# Refining a minibinder for a frog F-box protein

The target is an F-box domain-containing protein from Ranoidea.

Target sequence: MENTSSQKDEFCSVQRNEDSWFMKLPDEMLLEILSYLDVKSLCRMKQTSKILNGFLNHNDLLWKPHCLALCSVCQSEVNEDKEKGFTWKETLQRNYSKCVIKQQWLDGKFSKISSYSELPHYSMCPLSVTSWEEIMEAEFRRETRQ

Starting binder: DEVKRLLDELDKAGDDKEKIIEILTKLAKIFKKNPKDFLKAIKIVKDSKFNQKVKEFIKDFAVLYFIKRNQ

Predicted starting complex, target first:
Amino acid sequence: MENTSSQKDEFCSVQRNEDSWFMKLPDEMLLEILSYLDVKSLCRMKQTSKILNGFLNHNDLLWKPHCLALCSVCQSEVNEDKEKGFTWKETLQRNYSKCVIKQQWLDGKFSKISSYSELPHYSMCPLSVTSWEEIMEAEFRRETRQ
Amino acid sequence: DEVKRLLDELDKAGDDKEKIIEILTKLAKIFKKNPKDFLKAIKIVKDSKFNQKVKEFIKDFAVLYFIKRNQ
């Protein structure tokens, strides 16, 4: 008697449904995954889901890595806001756009403009005198490299 | 140094529109001839207690530098 009914060579087919699967995760795993998203993605998710909006507002430490990433360009602004007692979320909200715009100037994205009309509205964000010093130093280094 | 003198005059010009335009024209000529004098001007404004109007002109000169260089 050699008949056994215990073996099958079938694979279960796995369907990816990241939205459904994502929303069922334990809070700790959700925080870990959200910590890898960029600021624009987090803000978009926050605006489209009340559950995620509340979760992101309750977990201020999730915003800390994004503030620290700004420090390569806007360290003094981030440090000053934290010293004043702003939360990580507040610090990010206060400095994110300026830092993105400053980085674009530093990278030379606007180096080839020939009129004010070529500047997008967001590039006219007020930057400090110190930021303009850094921007002009970066541009002069580009000009003098042989 | 003429850049420092012109910045001091700009700081003292108040709302005298004709004097402001005269000073800015002179600064623009200096910066066109030697762009590194603009960096010197930025450092002078950063390290000193110039009024906010002078600091705002730094942005305007920076943008004009890019535009004029590319024309």
């Amino acid at each position: 008697m050699e008949n056994t009914s215990s073996q099958k060579d079938e694979f279960c087919s796995v369907q990816r449904n990241e939205d459904s699967w994502f929303m069922k995760l334990p809070d700790e795993m959700l925080l870990e995954i959200l910590s890898y998203l960029d600021v624009k993605s987090l803000c978009r998710m926050k605006q489209t889901s009340k559950i995620l909006n509340g979760f992101l507002n309750h977990n201020d430490l999730l915003w800390k890595p994004h503030c620290l990433a700004l420090c390569s360009v806007c360290q003094s602004e981030v440090n000053e806001d934290k010293e004043k007692g702003f939360t990580w979320k507040e610090t990010l909200q206060r400095n994110y756009s300026k830092c993105v715009i400053k980085q674009q100037w530093l990278d030379g994205k606007f180096s080839k403009i020939s009129s004010y009309s070529e500047l997008p509205h967001y590039s006219m964000c007020p930057l400090s005198v110190t930021s303009w010093e850094e921007i002009m130093e970066a541009e002069f280094r580009r000009e003098t490299r042989q | 140094d003429e850049v420092k003198r012109l910045l001091d005059e700009l700081d003292k010009a108040g709302d005298d529109k004709e004097k402001i335009i005269e000073i800015l024209t002179k600064l623009a000529k200096i910066f066109k001839k030697n762009p590194k004098d603009f960096l010197k001007a930025i450092k002078i404004v950063k390290d000193s207690k110039f009024n906010q109007k002078v600091k705002e002109f730094i942005k305007d000169f920076a943008v004009l530098y890019f535009i004029k260089r590319n024309q």

Every structure and outcome here is a computer prediction, with no experimental confirmation.

## Step 1: K59R/F66A/I67L

Does K59R/F66A/I67L raise, lower or preserve predicted binding relative to the starting binder, our first reference?

It lowers it sharply, leaving no reliable bound structure. In the reference's helix 4, K59 rests on target W132, I67 lies along I113 through Y116, and F66 nestles among W105, S111, I113, M136 and E139. Alanine probably leaves that pocket empty, although the replacements cannot be judged separately.

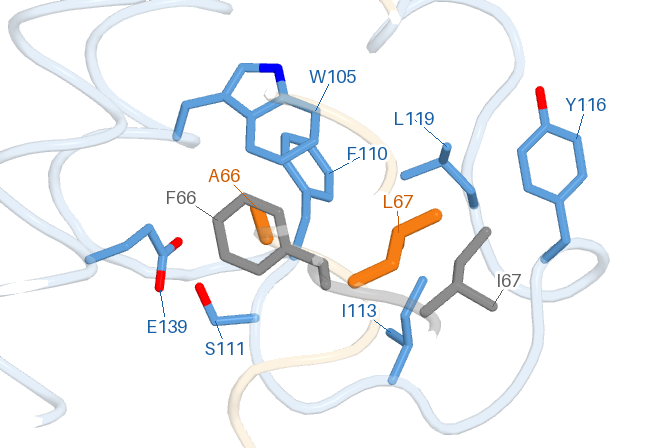
F66A and I67L near target W105, I113 and Y116, with old side chains gray, new ones orange and target residues blue. Here and below, any dashes link polar atoms that lie close in one sampled model; only those that persist from model to model count as bonds in the text.

## Step 2: K43Y/F66W/R69M

Is K43Y/F66W/R69M predicted to bind more tightly than the reference?

No; binding is far weaker, and the model cannot place the binder confidently. Binder K43, in helix 3, forms a salt bridge with target E137, while R69, in helix 4, pairs with E139 and E143. Both charges disappear, and tryptophan may crowd the pocket that F66 fills.

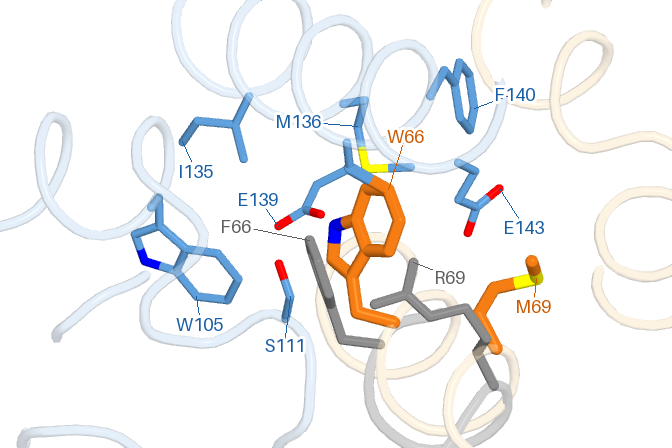
F66W and R69M near target W105, M136, E139 and E143.

## Step 3: R69F

Does R69F cost us any predicted binding?

Yes, a great deal, and no dependable pose remains. Besides its salt bridges, binder R69 donates a hydrogen bond to the backbone of target S111. A phenylalanine side chain can do neither job, which suggests that this acidic patch needs a positive partner.

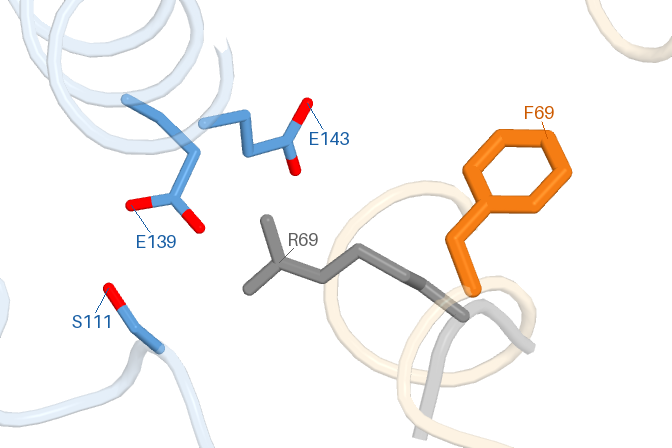
R69F beside target S111, E139 and E143.

## Step 4: L39I/K55E/Q71F

Does L39I/K55E/Q71F raise, lower or preserve predicted binding?

It lowers it greatly, and the binder's placement becomes uncertain. In the reference, L39 in helix 3 meets target E137 and F140, K55 in helix 4 touches V129, and terminal Q71 hydrogen-bonds to the S114 backbone. Shape, charge and polarity change together, obscuring the cause.

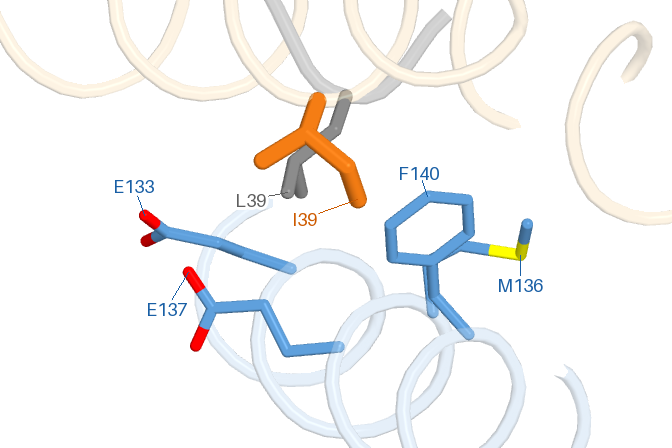
L39I near target M136, E137 and F140.

## Step 5: K59H

Does the K59H variant bind the target more tightly in the model?

Yes, and it becomes the reference. Where lysine simply leans on target W132, histidine packs against P126 and W132 and hydrogen-bonds to W132 and the L127 backbone. Binder I42 and I58 also gain packing on W132. The new bonds plausibly outweigh the losses elsewhere, including binder Y65's contacts with target F140 and E143.

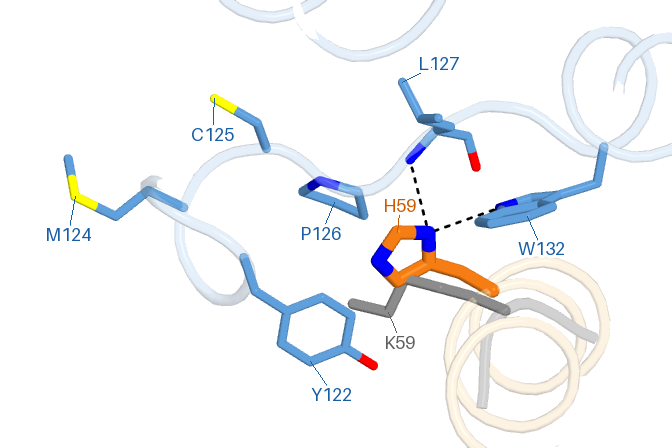
K59H beside target P126, L127 and W132.

## Step 6: A62I/F66L/N70F

Does A62I/F66L/N70F cost us anything in predicted binding?

Yes, the loss is large, with no trustworthy complex. Along helix 4, the reference's small A62 sits against target W132, and N70 hydrogen-bonds to the backbones of S111 and I113. Isoleucine may crowd W132, leucine may underfill the pocket at binder position 66, and phenylalanine cannot reproduce asparagine's bonds.

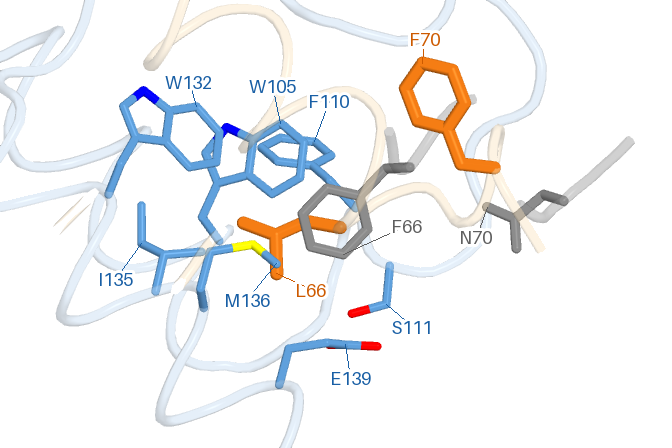
F66L and N70F, with the variant laid onto the earlier design's pose, near target W105, S111 and M136.

## Step 7: D60E/I67M/N70A

Does D60E/I67M/N70A raise, lower or preserve modelled binding?

It lowers it steeply, and the pose is unresolved. Binder D60, in helix 4, only grazes target Y116 and Y122, so the likelier causes lie at the helix's end. Alanine removes N70's hydrogen-bonding amide, and flexible methionine may fit target I113 through Y116 less snugly than I67.

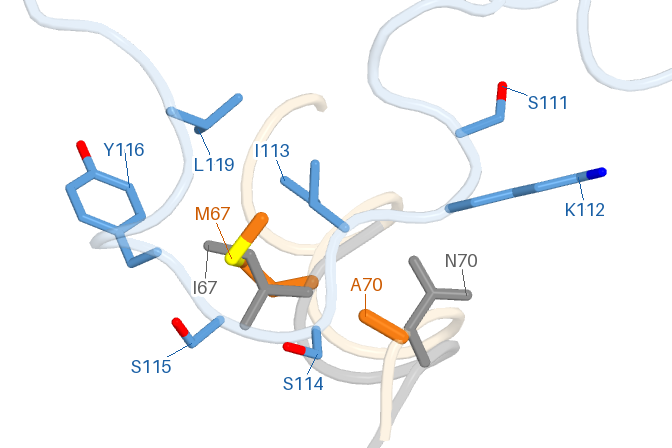
I67M and N70A along target S111 through Y116.

## Step 8: L39I

Is L39I alone expected to bind more tightly than the reference?

No; binding is weaker. Binder L39 reaches target E133, E137 and F140, whereas isoleucine merely brushes M136. Binder K36 also loses contact with F140, and K43 loses its salt bridge to E137. Branching closer to the backbone apparently spoils the fit, and may contribute to the larger drop in step 4.

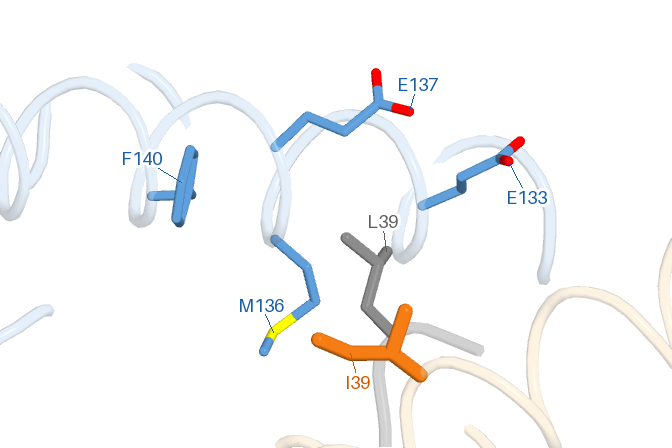
L39I among target E133, M136, E137 and F140.

## Step 9: K43F/I58R/V63Y

Does K43F/I58R/V63Y cost us predicted binding?

Yes, heavily, and no convincing pose emerges. The reference's K43 pairs with target E133 and E137. In helix 4, I58 covers target V129 and W132, while V63 meets Y116, Y122 and W132. Putting a charge on that hydrophobic surface, or a large ring in valine's space, could explain the decline.

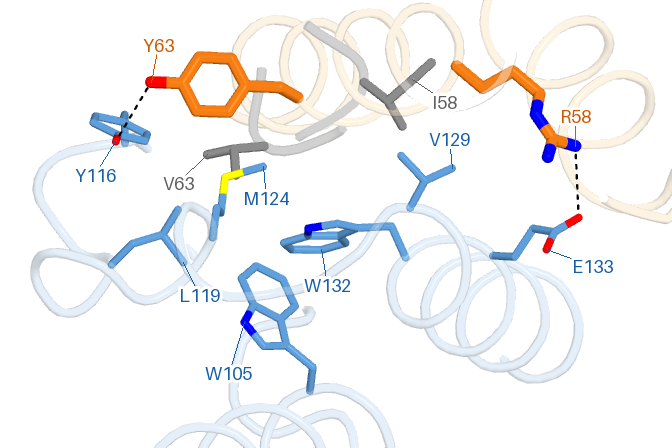
V63Y and I58R near target Y116, V129 and W132.

## Step 10: V63I

Does V63I raise, lower or preserve predicted binding?

It preserves it, and the reference keeps valine. Isoleucine retains target Y116 and W132 and trades Y122 for L119, while binder L64 picks up Y116. The site seems to accept an extra carbon without rewarding it.

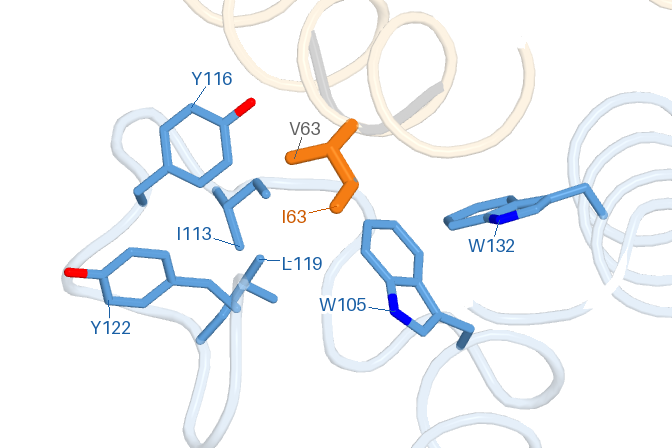
V63I among target Y116, L119, Y122 and W132.

## Step 11: F38L

Is F38L predicted to bind more tightly than the reference?

No, binding is essentially unchanged, so F38 stays. This helix 3 ring rests on target M136, which leucine hardly reaches, and binder I58 also loses its packing on W132. Neither contact appears essential.

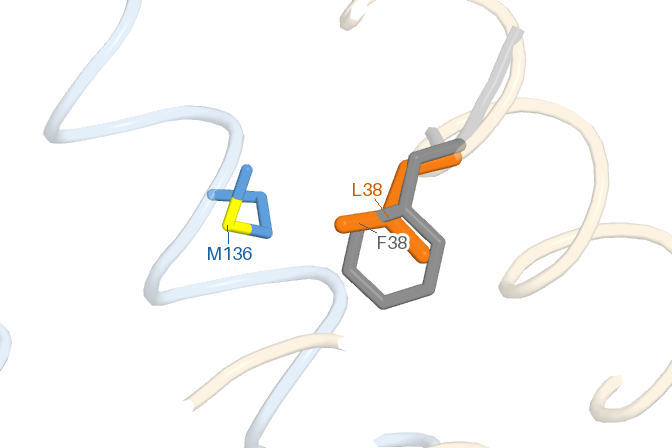
F38L beside target M136.

## Step 12: F38Y/I42V/I67L

Does F38Y/I42V/I67L cost us anything in the model?

Yes, much binding is lost, along with any clear placement. Tyrosine adds a hydroxyl near target M136, and valine shortens binder I42, which spans target W132, E133 and M136 from helix 3. Leucine reshapes the contact with I113 through Y116. I67L also appears in step 1, but always with other replacements, so it is only a suspect.

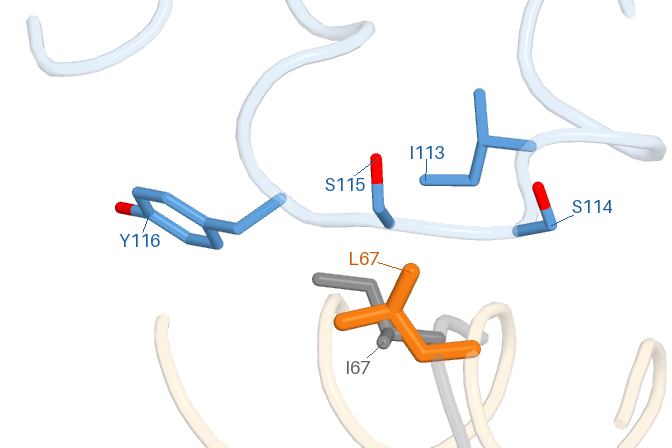
I67L along target I113, S114, S115 and Y116.

## Step 13: S48G/H59Q/R69K

Does S48G/H59Q/R69K raise, lower or preserve predicted binding?

It raises it, and all three replacements enter the reference. Glutamine keeps histidine's hydrogen bonds to target L127 and W132, gives up packing on P126, and adds bonds to the M124 and C125 backbones. Lysine retains arginine's links to S111, E139 and E143. Binder position 48, in a loop, makes no lasting target contact with either residue. The glutamine network is the likeliest source of the gain, though it is not tested alone.

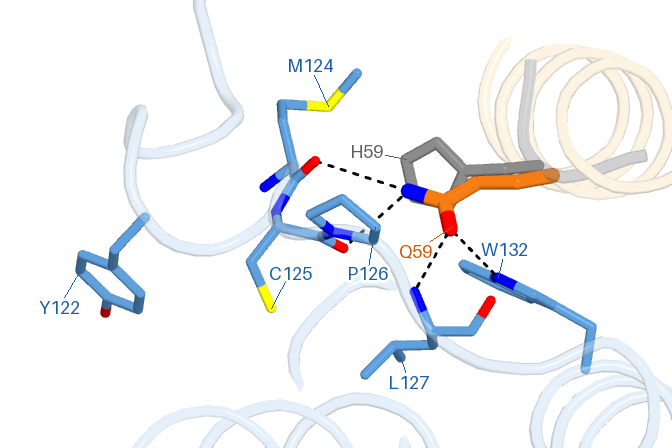
H59Q beside target M124, C125, L127 and W132.

## Step 14: A62M/F66H/K69R

Is A62M/F66H/K69R expected to bind more tightly than the reference?

No; binding is much weaker. Methionine extends binder position 62 to target W105 and I135, but histidine loses F66's contacts with F110, S111, I135 and M136. Arginine keeps the salt bridges while dropping the S111 hydrogen bond, and binder Y65 loses packing on F140 and E143. Arginine serves in earlier references, so a polar ring in the pocket or crowding by methionine is the likelier cause.

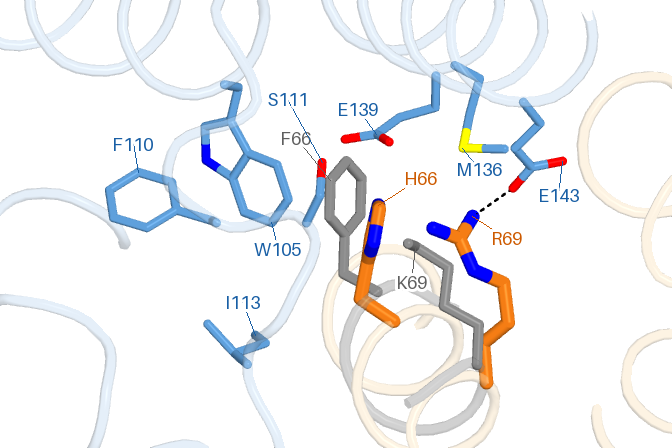
F66H and K69R near target W105, M136, E139 and E143.

## Step 15: K43E

Does K43E cost us any predicted binding?

No; binding holds, and the reference keeps lysine. Here binder K43 only leans on target E133, without a salt bridge, and glutamate makes no persistent contact. Tolerance of a reversed charge suggests that this position contributes little.

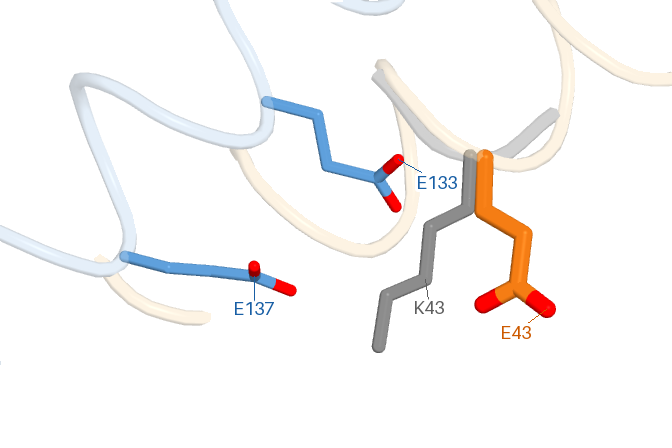
K43E near target E133 and E137.

## Step 16: K43H/K46S/N70T

Does K43H/K46S/N70T raise, lower or preserve predicted binding?

It lowers it. Histidine and serine both hydrogen-bond to target E133, but binder K46, in helix 3, gives up its salt bridge to E133 and its packing on T130. Threonine keeps N70's backbone bond to I113 and loses the one to S111. Either loss may be responsible.

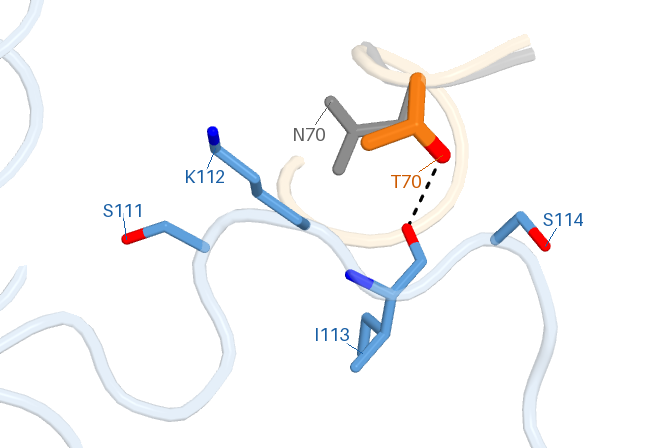
N70T beside target S111, K112, I113 and S114.

## What this target wants

The best design comes from step 13. It differs from the start by S48G/K59Q/R69K and is predicted to bind far better.

Final binder: DEVKRLLDELDKAGDDKEKIIEILTKLAKIFKKNPKDFLKAIKIVKDGKFNQKVKEFIQDFAVLYFIKKNQ

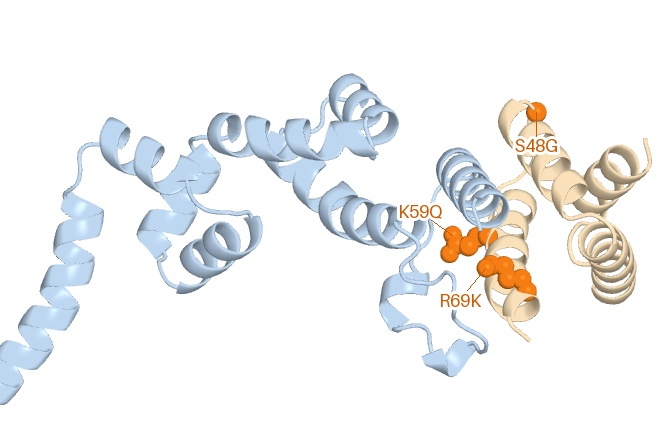
The final complex, with the target pale blue, the binder pale orange and the side chains changed from the start as orange spheres.

The predictions favor hydrophobic packing along binder helices 3 and 4, bordered by polar anchors. Position 59 does best with a side chain that hydrogen-bonds to target W132 and the neighboring loop backbone, such as histidine or glutamine. Position 69 favors lysine or arginine facing E139 and E143, and position 39 prefers leucine to isoleucine against E137 and F140.

Evidence from combined replacements, which is less certain, favors keeping binder F66 in the pocket between target W105 and M136, a small residue at 62, I67 and N70 along the S111 to Y116 stretch, and K46 opposite E133. The model tolerates leucine at binder position 38, glutamate at 43 and isoleucine at 63. It argues most clearly against an uncharged ring at 69, and every variant that alters F66 or N70 fares worse.